Side-chain replacements in a minibinder against ribonuclease P protein subunit p14

A lone tryptophan marks the binding site on ribonuclease P protein subunit p14. It lies on a largely nonpolar helical surface, bordered by strands and several charged side chains. The binder is a 66-residue minibinder that meets this surface with two helices.

Target sequence: MPTSAATYERIVYKNFSEYHYMKVCLEFQDHGVGLNVAQFKQLLVSALKDLFGEVGAALPVDVLTYEEKTSSAILRVCSSGMVRLWSSLTLLGSYKGKKCACRVIQVSPFLLALSGNSRELVLD

Starting binder sequence: DSPGPSSEEERERELEEEYRELKEEFRELMEELDNEMGEEEAEVSARRFLELIARADKIQERILNQ

Predicted complex (target, then binder):
């Protein structure tokens, strides 16, 4: 039988992650444009739909944090949807007729890895 | 939209076309990823994905620097 320490290591360190976390930053060409959290969520759905259609729009994405001042967010998505979300955000070139980019800054199966500079993260 | 006097309109059209081409390449790649594949094929697909992401990142920089 495996020891409890070995079992703990498999669960904690070798765990197949159910989720991936993404740190992203939204920027519009027109610096006066900003979105609230509801609009940002709509932008995410629009980006997924634009690339993958209604199947993409059905991908659940959790917005764990959104900072309006910086247009920065921490997103959570099932691990099988990580490639689709990453692709859709990176290929986003405009929203409602305004040129923009959603930059994927970091992707990790561990939320704390995104806080490698924890003083900069603001979590709900 | 005529290829007339506005270079910004032409630049915008070029960006849209590059995005369209990249979107098609991403969709083709995702169809491959939906199929069962071996370890070597998965590695090739992952490398291709990162290459496409790098191309898209450069377009994002162009959008932000206009």
């Amino acid at each position: 039988m495996p020891t409890s320490a070995a079992t703990y290591e498999r669960i904690v360190y070798k765990n197949f992650s159910e989720y991936h976390y993404m740190k992203v930053c939204l920027e519009f060409q027109d610096h006066g444009v900003g979105l609230n959290v509801a609009q940002f969520k709509q932008l995410l759905v629009s980006a997924l739909k634009d690339l993958f259609g209604e199947v993409g729009a059905a991908l659940p994405v959790d917005v764990l944090t959104y900072e309006e001042k910086t247009s920065s967010a921490i997103l959570r998505v099932c691990s099988s949807g990580m490639v689709r979300l990453w692709s859709s955000l990176t290929l986003l070139g405009s929203y409602k007729g305004k040129k923009c980019a959603c930059r994927v800054i970091q992707v990790s199966p561990f939320l704390l890895a995104l806080s490698g500079n924890s003083r900069e993260l603001v979590l709900d | 939209d005529s290829p007339g006097p506005s270079s910004e309109e032409e630049r915008e059209r070029e960006l849209e076309e590059e995005y369209r081409e990249l979107k098609e390449e991403f969709r083709e790649l995702m169809e491959e990823l939906d199929n069962e594949m071996g370890e070597e094929e998965a590695e090739v697909s992952a490398r291709r994905f990162l290459e496409l992401i790098a191309r898209a990142d450069k377009i994002q920089e162009r959008i932000l620097n206009q």

All structures and binding effects described here come from computation, not measurement. Each design is made from the best binder so far, called the reference, and compared with it. Replacements are always in the binder, and target residues are labelled as such.

Design 1. The predicted call on R27K+M30F+A56M+Q66R is much weaker binding. In the starting binder, Arg27 hydrogen-bonds to the backbone of target Asp50 and Leu51, and Met30 rests against target Phe52, Val83 and Arg84. Ala56 sits on target Thr90, while Gln66 grazes target Gln29. The variant cannot be placed reliably. Crowding by the larger side chains at 30 and 56 is plausible, but no single replacement can be blamed.

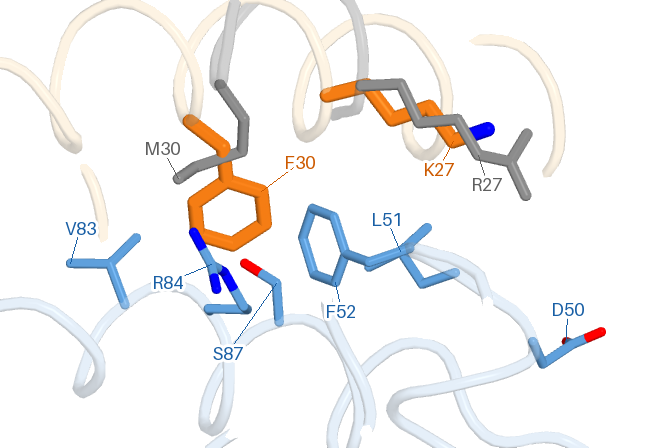
M30F and R27K are shown near target Asp50, Leu51, Phe52 and Arg84, with old side chains gray, new ones orange and target residues blue. Here and below, any dashes link polar atoms that lie close in one sampled model; the discussion ignores those that don't recur across predictions.

Design 2. With E12W, the binder is predicted to bind the target more readily. Glu12, in the first helix, only brushes target Lys99, whereas tryptophan lies against both target Gln29 and Lys99. Its broad ring probably covers the methylene groups of these polar side chains. Tyr19 also gains a hydrogen bond to the backbone of target Thr90, and this design becomes the reference.

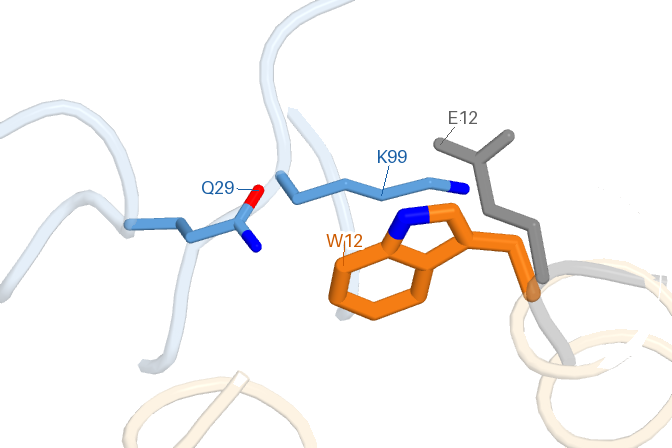
E12W is shown with target Gln29 and Lys99, the old binder laid onto the new pose.

Design 3. Predicted affinity after K23M is reduced. Lys23, in the first helix, forms a salt bridge with target Asp50 and touches target Leu51 and Leu91. Methionine keeps only the Leu51 contact, and the binder's Trp12 and Tyr19 also lose contacts. Leaving the aspartate without a positive partner may explain the cost in this background.

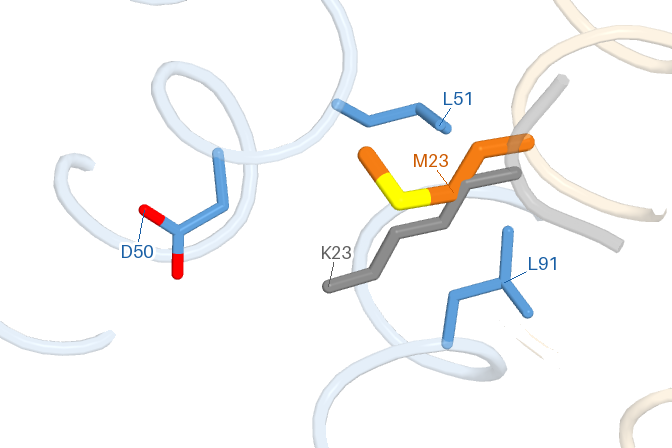
K23M is shown with target Asp50, Leu51 and Leu91.

Design 4. Modelled binding by the F26K variant falls far behind that of the reference. Phe26, in the first helix, covers target Ser87 and Leu91, and the lysine variant yields no dependable complex. The likely cause is a charge placed where an aromatic ring shields a nonpolar surface.

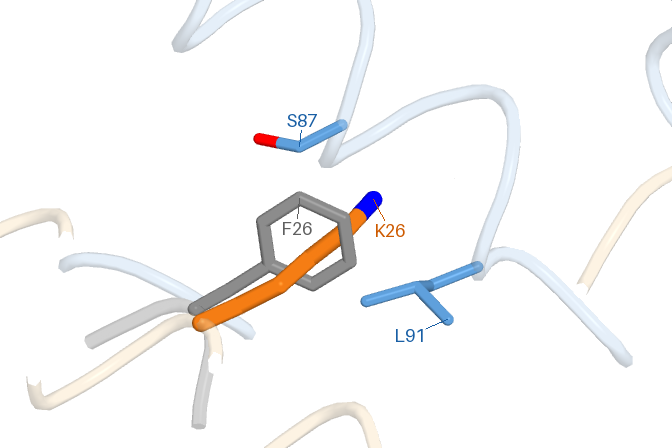
F26K is shown with target Ser87 and Leu91.

Design 5. Binding after L64Q is, by prediction, greatly reduced. Leu64, near the end of the second helix, lies on target strand residues Glu27, Ala101 and Arg103. With glutamine, the binder's placement is uncertain. Despite its charged flanks, this patch appears to prefer a hydrocarbon side chain over its alanine.

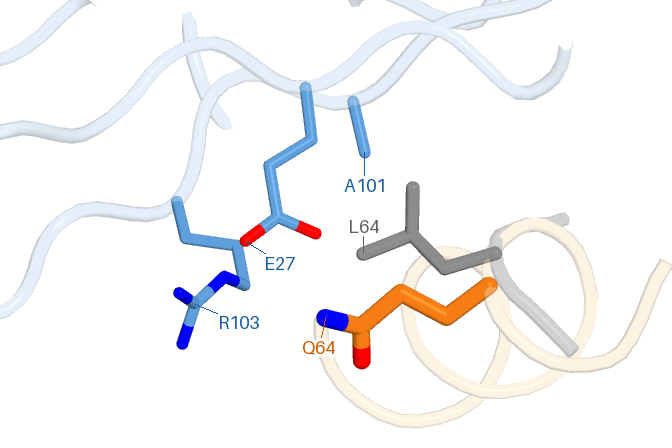
L64Q is shown with target Glu27, Ala101 and Arg103, the variant laid onto the earlier pose.

Design 6. The computed binding outlook for Y19F is neutral. Tyr19, in the first helix, hydrogen-bonds to the backbone of target Thr90 and Leu92. Phenylalanine lacks the hydroxyl and loses both bonds but stays against target Leu91 and Gly93. Either those bonds add little, or new ones from the binder's C-terminal backbone to target Gln29 offset them. The reference keeps tyrosine.

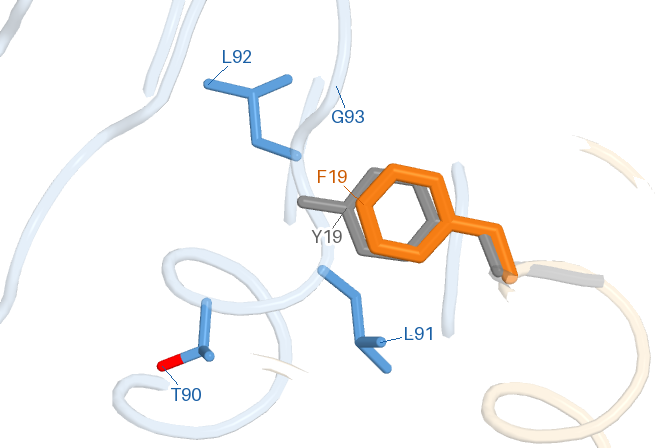
Y19F is shown with target Thr90, Leu91, Leu92 and Gly93.

Design 7. For L64Y, the prediction is a large loss of binding. Tyrosine leaves target Glu27 and Arg103, contacts target Gln29, Cys100 and Ala101, and hydrogen-bonds to the backbone of target Lys99 and Cys100. Meanwhile, the binder's Tyr19 and Gln60 each lose a contact with target Thr90. The bulky ring may disturb the wider fit by more than its new bonds repay.

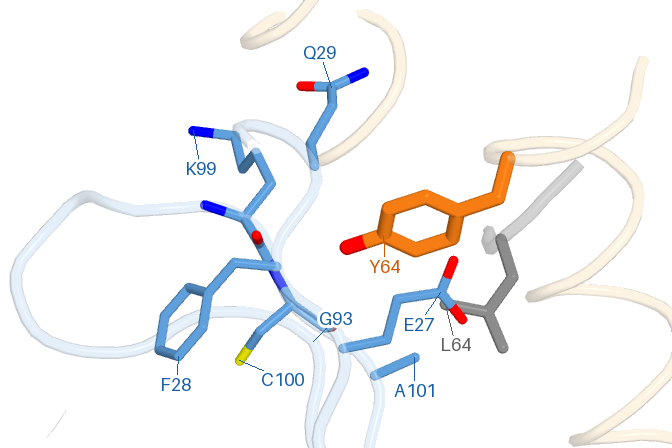
L64Y is shown with target Glu27, Gln29, Lys99, Cys100 and Ala101.

Design 8. With Y19R, the binder is expected to engage the target more readily. Arginine gives up the ring's packing and hydrogen-bonds to the backbone of target Leu91. The binder shifts, bringing Phe26 onto target Leu51, although some peripheral contacts are lost. The new seating, or added positive charge near target Asp50, may account for the gain. Arg19 joins Trp12 in the reference.

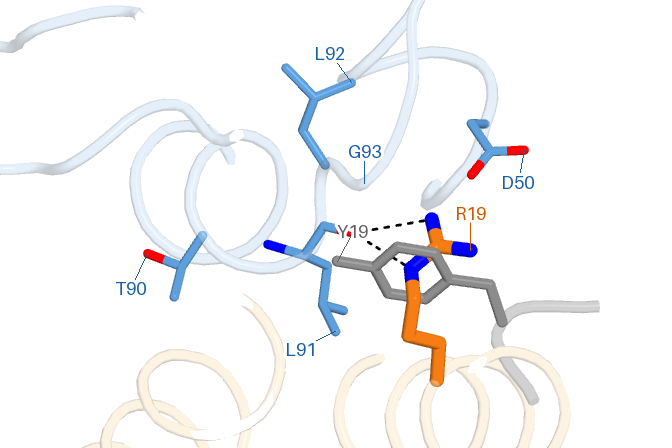
Y19R is shown with target Asp50, Thr90, Leu91, Leu92 and Gly93.

Design 9. Computed affinity after R19Y+F49R+D57T+L64D is sharply reduced. The set undoes Y19R, alters a residue that skims target Thr90, and puts charges at two nonpolar contacts: Phe49 on target Val83 and Trp86, and Leu64 on target Glu27 and Ala101. No reliable complex emerges. Repulsion between Asp64 and target Glu27 is one possible cause among several.

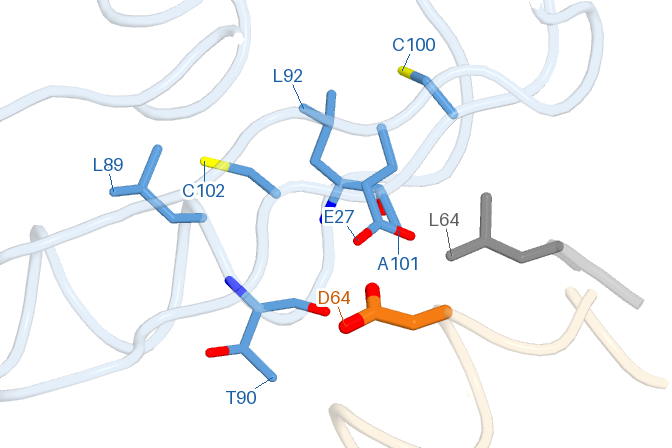
L64D is shown with target Glu27, Cys100 and Ala101, the variant laid onto the earlier pose.

Design 10. Predicted binding by the Q60T variant trails the reference by a wide margin. Gln60, in the second helix, hydrogen-bonds to the backbone of target Leu89, Thr90 and Cys102, linking a helix and a strand. Threonine retains only the bond to Thr90, and the binder shifts, taking Phe26 off target Leu51. Threonine seems too short to span the gap.

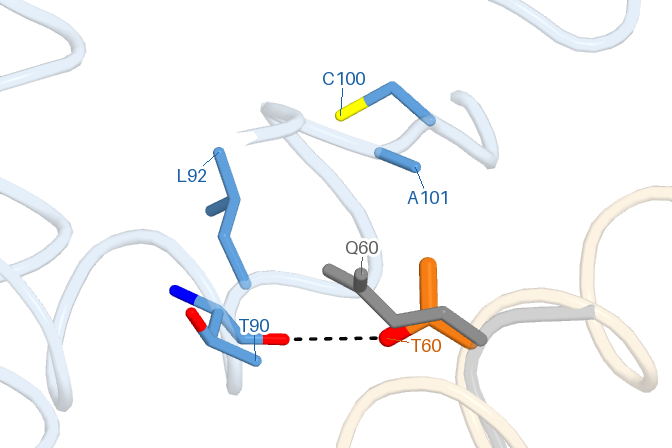
Q60T is shown with target Thr90 and Ala101, the old binder laid onto the new pose.

Design 11. Binding after K23M+L50H+D57A+Q66N is, as modelled, improved. Met23 exchanges a salt bridge for packing against target Asp50, Leu51 and Leu91. Where Leu50 hardly reaches target Trp86, histidine rests on it and hydrogen-bonds to target Tyr8. Positions 57 and 66 keep their contacts as the binder shifts. Arg19 pairs with target Asp50 in this complex, which may make Met23 more acceptable than in design 3. The individual contributions cannot be separated, and all four replacements enter the reference.

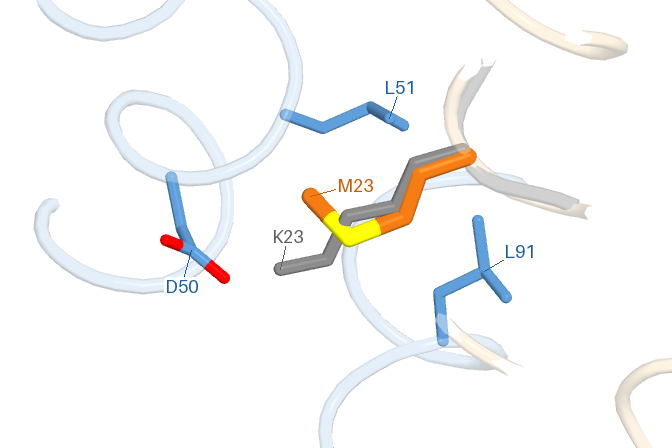
K23M is shown with target Asp50, Leu51 and Leu91, the old binder laid onto the new pose.

Design 12. The predicted binding outlook for W12E is strongly negative. Restoring glutamate removes the packing against target Gln29 and Lys99, leaves position 12 without a lasting contact, and gives a different binding arrangement. The tryptophan appears to anchor this end of the interface.

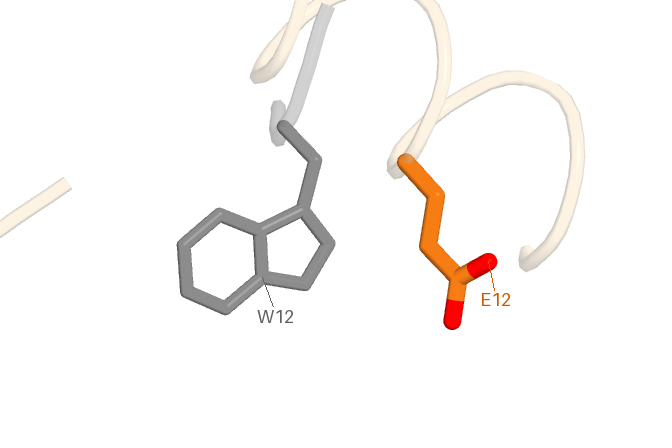
W12E is shown with the old binder laid onto the new pose and no target residue near enough to draw.

Design 13. The predicted call on Q60T, now made in the updated reference, is weaker binding. Threonine again keeps the backbone bond to target Thr90 and loses those to target Leu89 and Cys102, this time resting on target Leu91. The penalty is smaller than in design 10, but it also suggests that glutamine's reach matters.

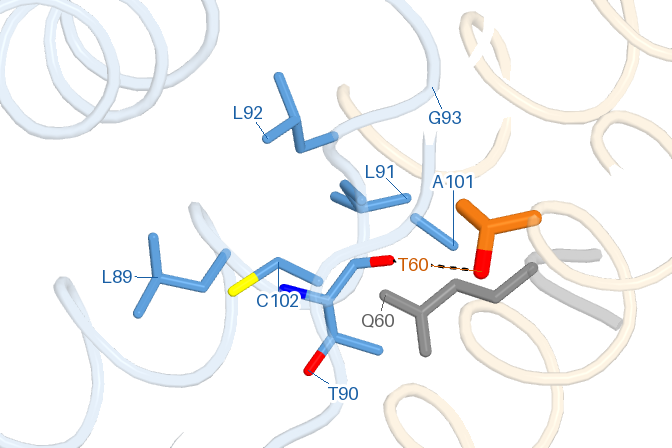
Q60T is shown with target Leu89, Thr90, Leu91 and Cys102.

Design 14. With A42S+F49T+Q60L+I63S, the binder is predicted to bind far less readily. Thr49 loses the phenylalanine's hold on target Tyr8, Val83 and Trp86, and Ser63 leaves target Gly93 and Lys99. Leu60, whose side chain cannot hydrogen-bond, lies on target Trp86, Ser87 and Thr90 in a rearranged complex. Position 42 makes no persistent contact in either form. With three interface positions changed together, the loss cannot be assigned to one.

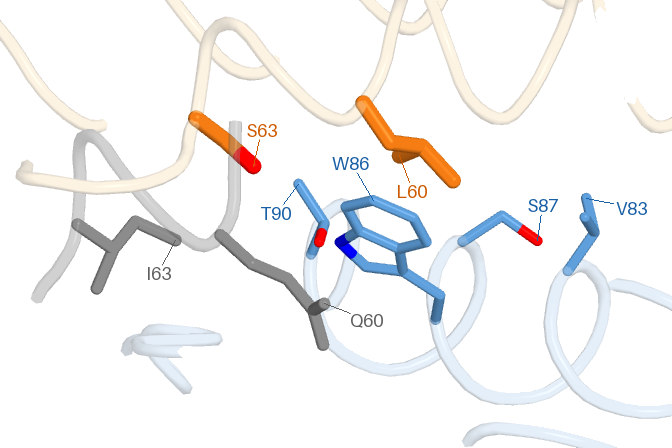
Q60L and I63S are shown with target Val83, Trp86, Ser87 and Thr90, the old binder laid onto the new pose.

Design 15. Modelled affinity after W12S is greatly reduced. Like glutamate, serine fails to hold target Gln29 and Lys99, and the binder docks differently. Because serine is uncharged, the missing ring is a likelier explanation for both results than an unfavorable charge.

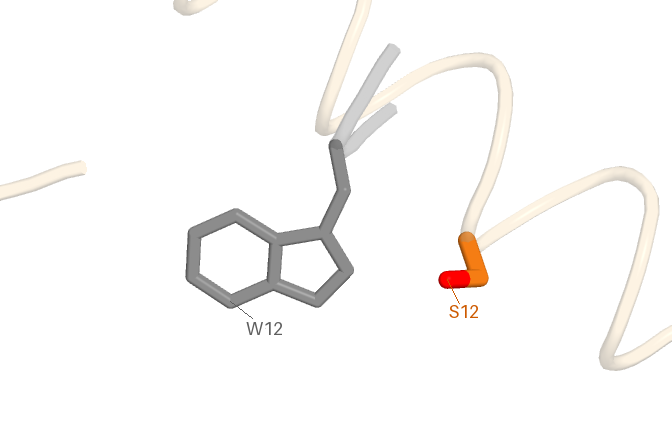
W12S is shown with the old binder laid onto the new pose and no target residue within drawing range.

Design 16. Computed binding by the R19I+N35S+E39F+Q60L variant falls far short of the reference. Isoleucine cannot reproduce the salt bridge from Arg19 to target Asp50, nor leucine the hydrogen bonds of Gln60. Asn35 and Glu39 have no stable target contacts to lose. The lost polar interactions are plausible causes, but the variant gives no trustworthy structure in which to check.

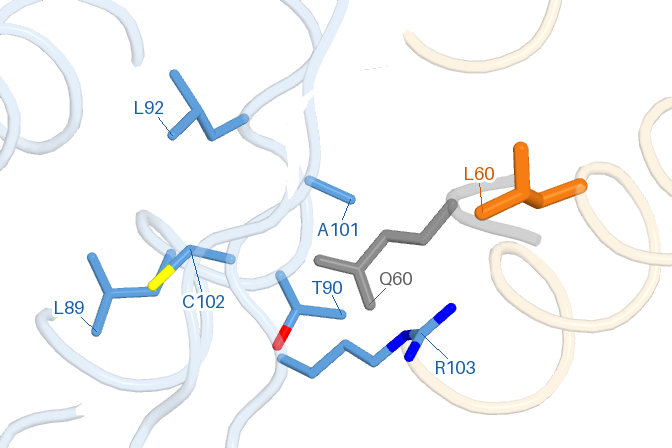
Q60L is shown with target Leu89, Thr90 and Cys102, the variant laid onto the earlier pose.

Design 17. Binding after I63R is expected to be reduced. Ile63, in the second helix, fits against target Gly93 and Lys99, whereas arginine only grazes target Gln29, Leu91 and Gly93. Trp12 and Met23 of the binder also lose some packing. A long, positive side chain probably suits this spot beside a lysine less well than a compact nonpolar one.

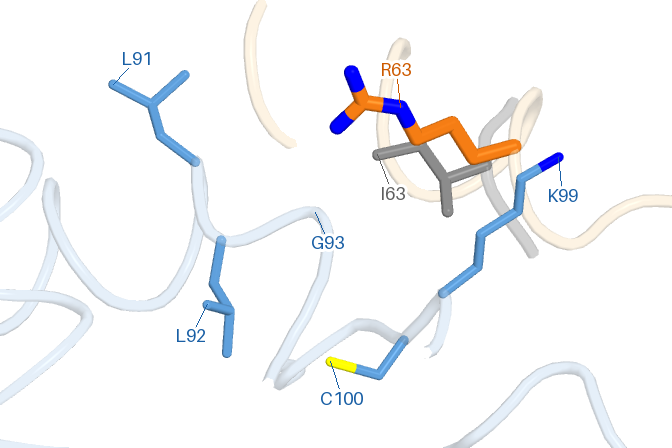
I63R is shown with target Leu91, Gly93 and Lys99.

The best binder overall is design 11, which carries E12W+Y19R+K23M+L50H+D57A+Q66N. It is predicted to bind far better than the starting binder, and its interface is modelled with confidence.

Final binder sequence: DSPGPSSEEERWRELEEERRELMEEFRELMEELDNEMGEEEAEVSARRFHELIARAAKIQERILNN

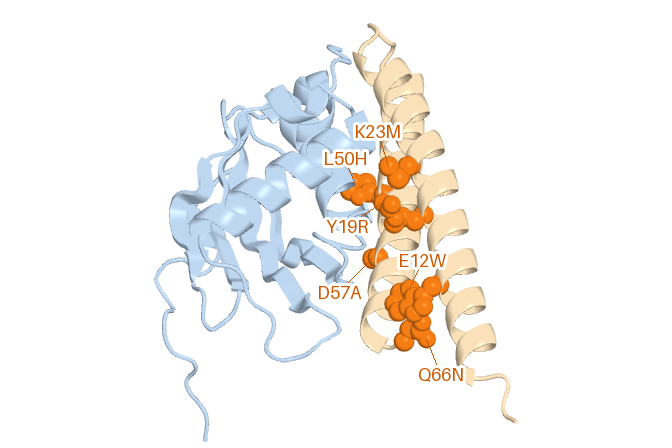
The final complex is shown with the target pale blue, the binder pale orange and the side chains that differ from the start as orange spheres.

Against this target, the predictions favor a nonpolar core held by a few long polar side chains. The clearest preferences are for tryptophan at 12 over target Gln29 and Lys99, phenylalanine at 26 over target Leu51 and Leu91, and glutamine at 60 to reach the target's backbone. Branched aliphatic residues suit 63 and 64, and arginine does better than tyrosine at 19, near target Asp50. Support for Met23, and for Phe49 and His50 around target Trp86, comes only from combined replacements. The predictions disfavor positive charge at 26 or 63, small polar residues at 12, a shorter side chain at 60, and polar or bulky residues at 64. They also suggest keeping a positive partner for target Asp50.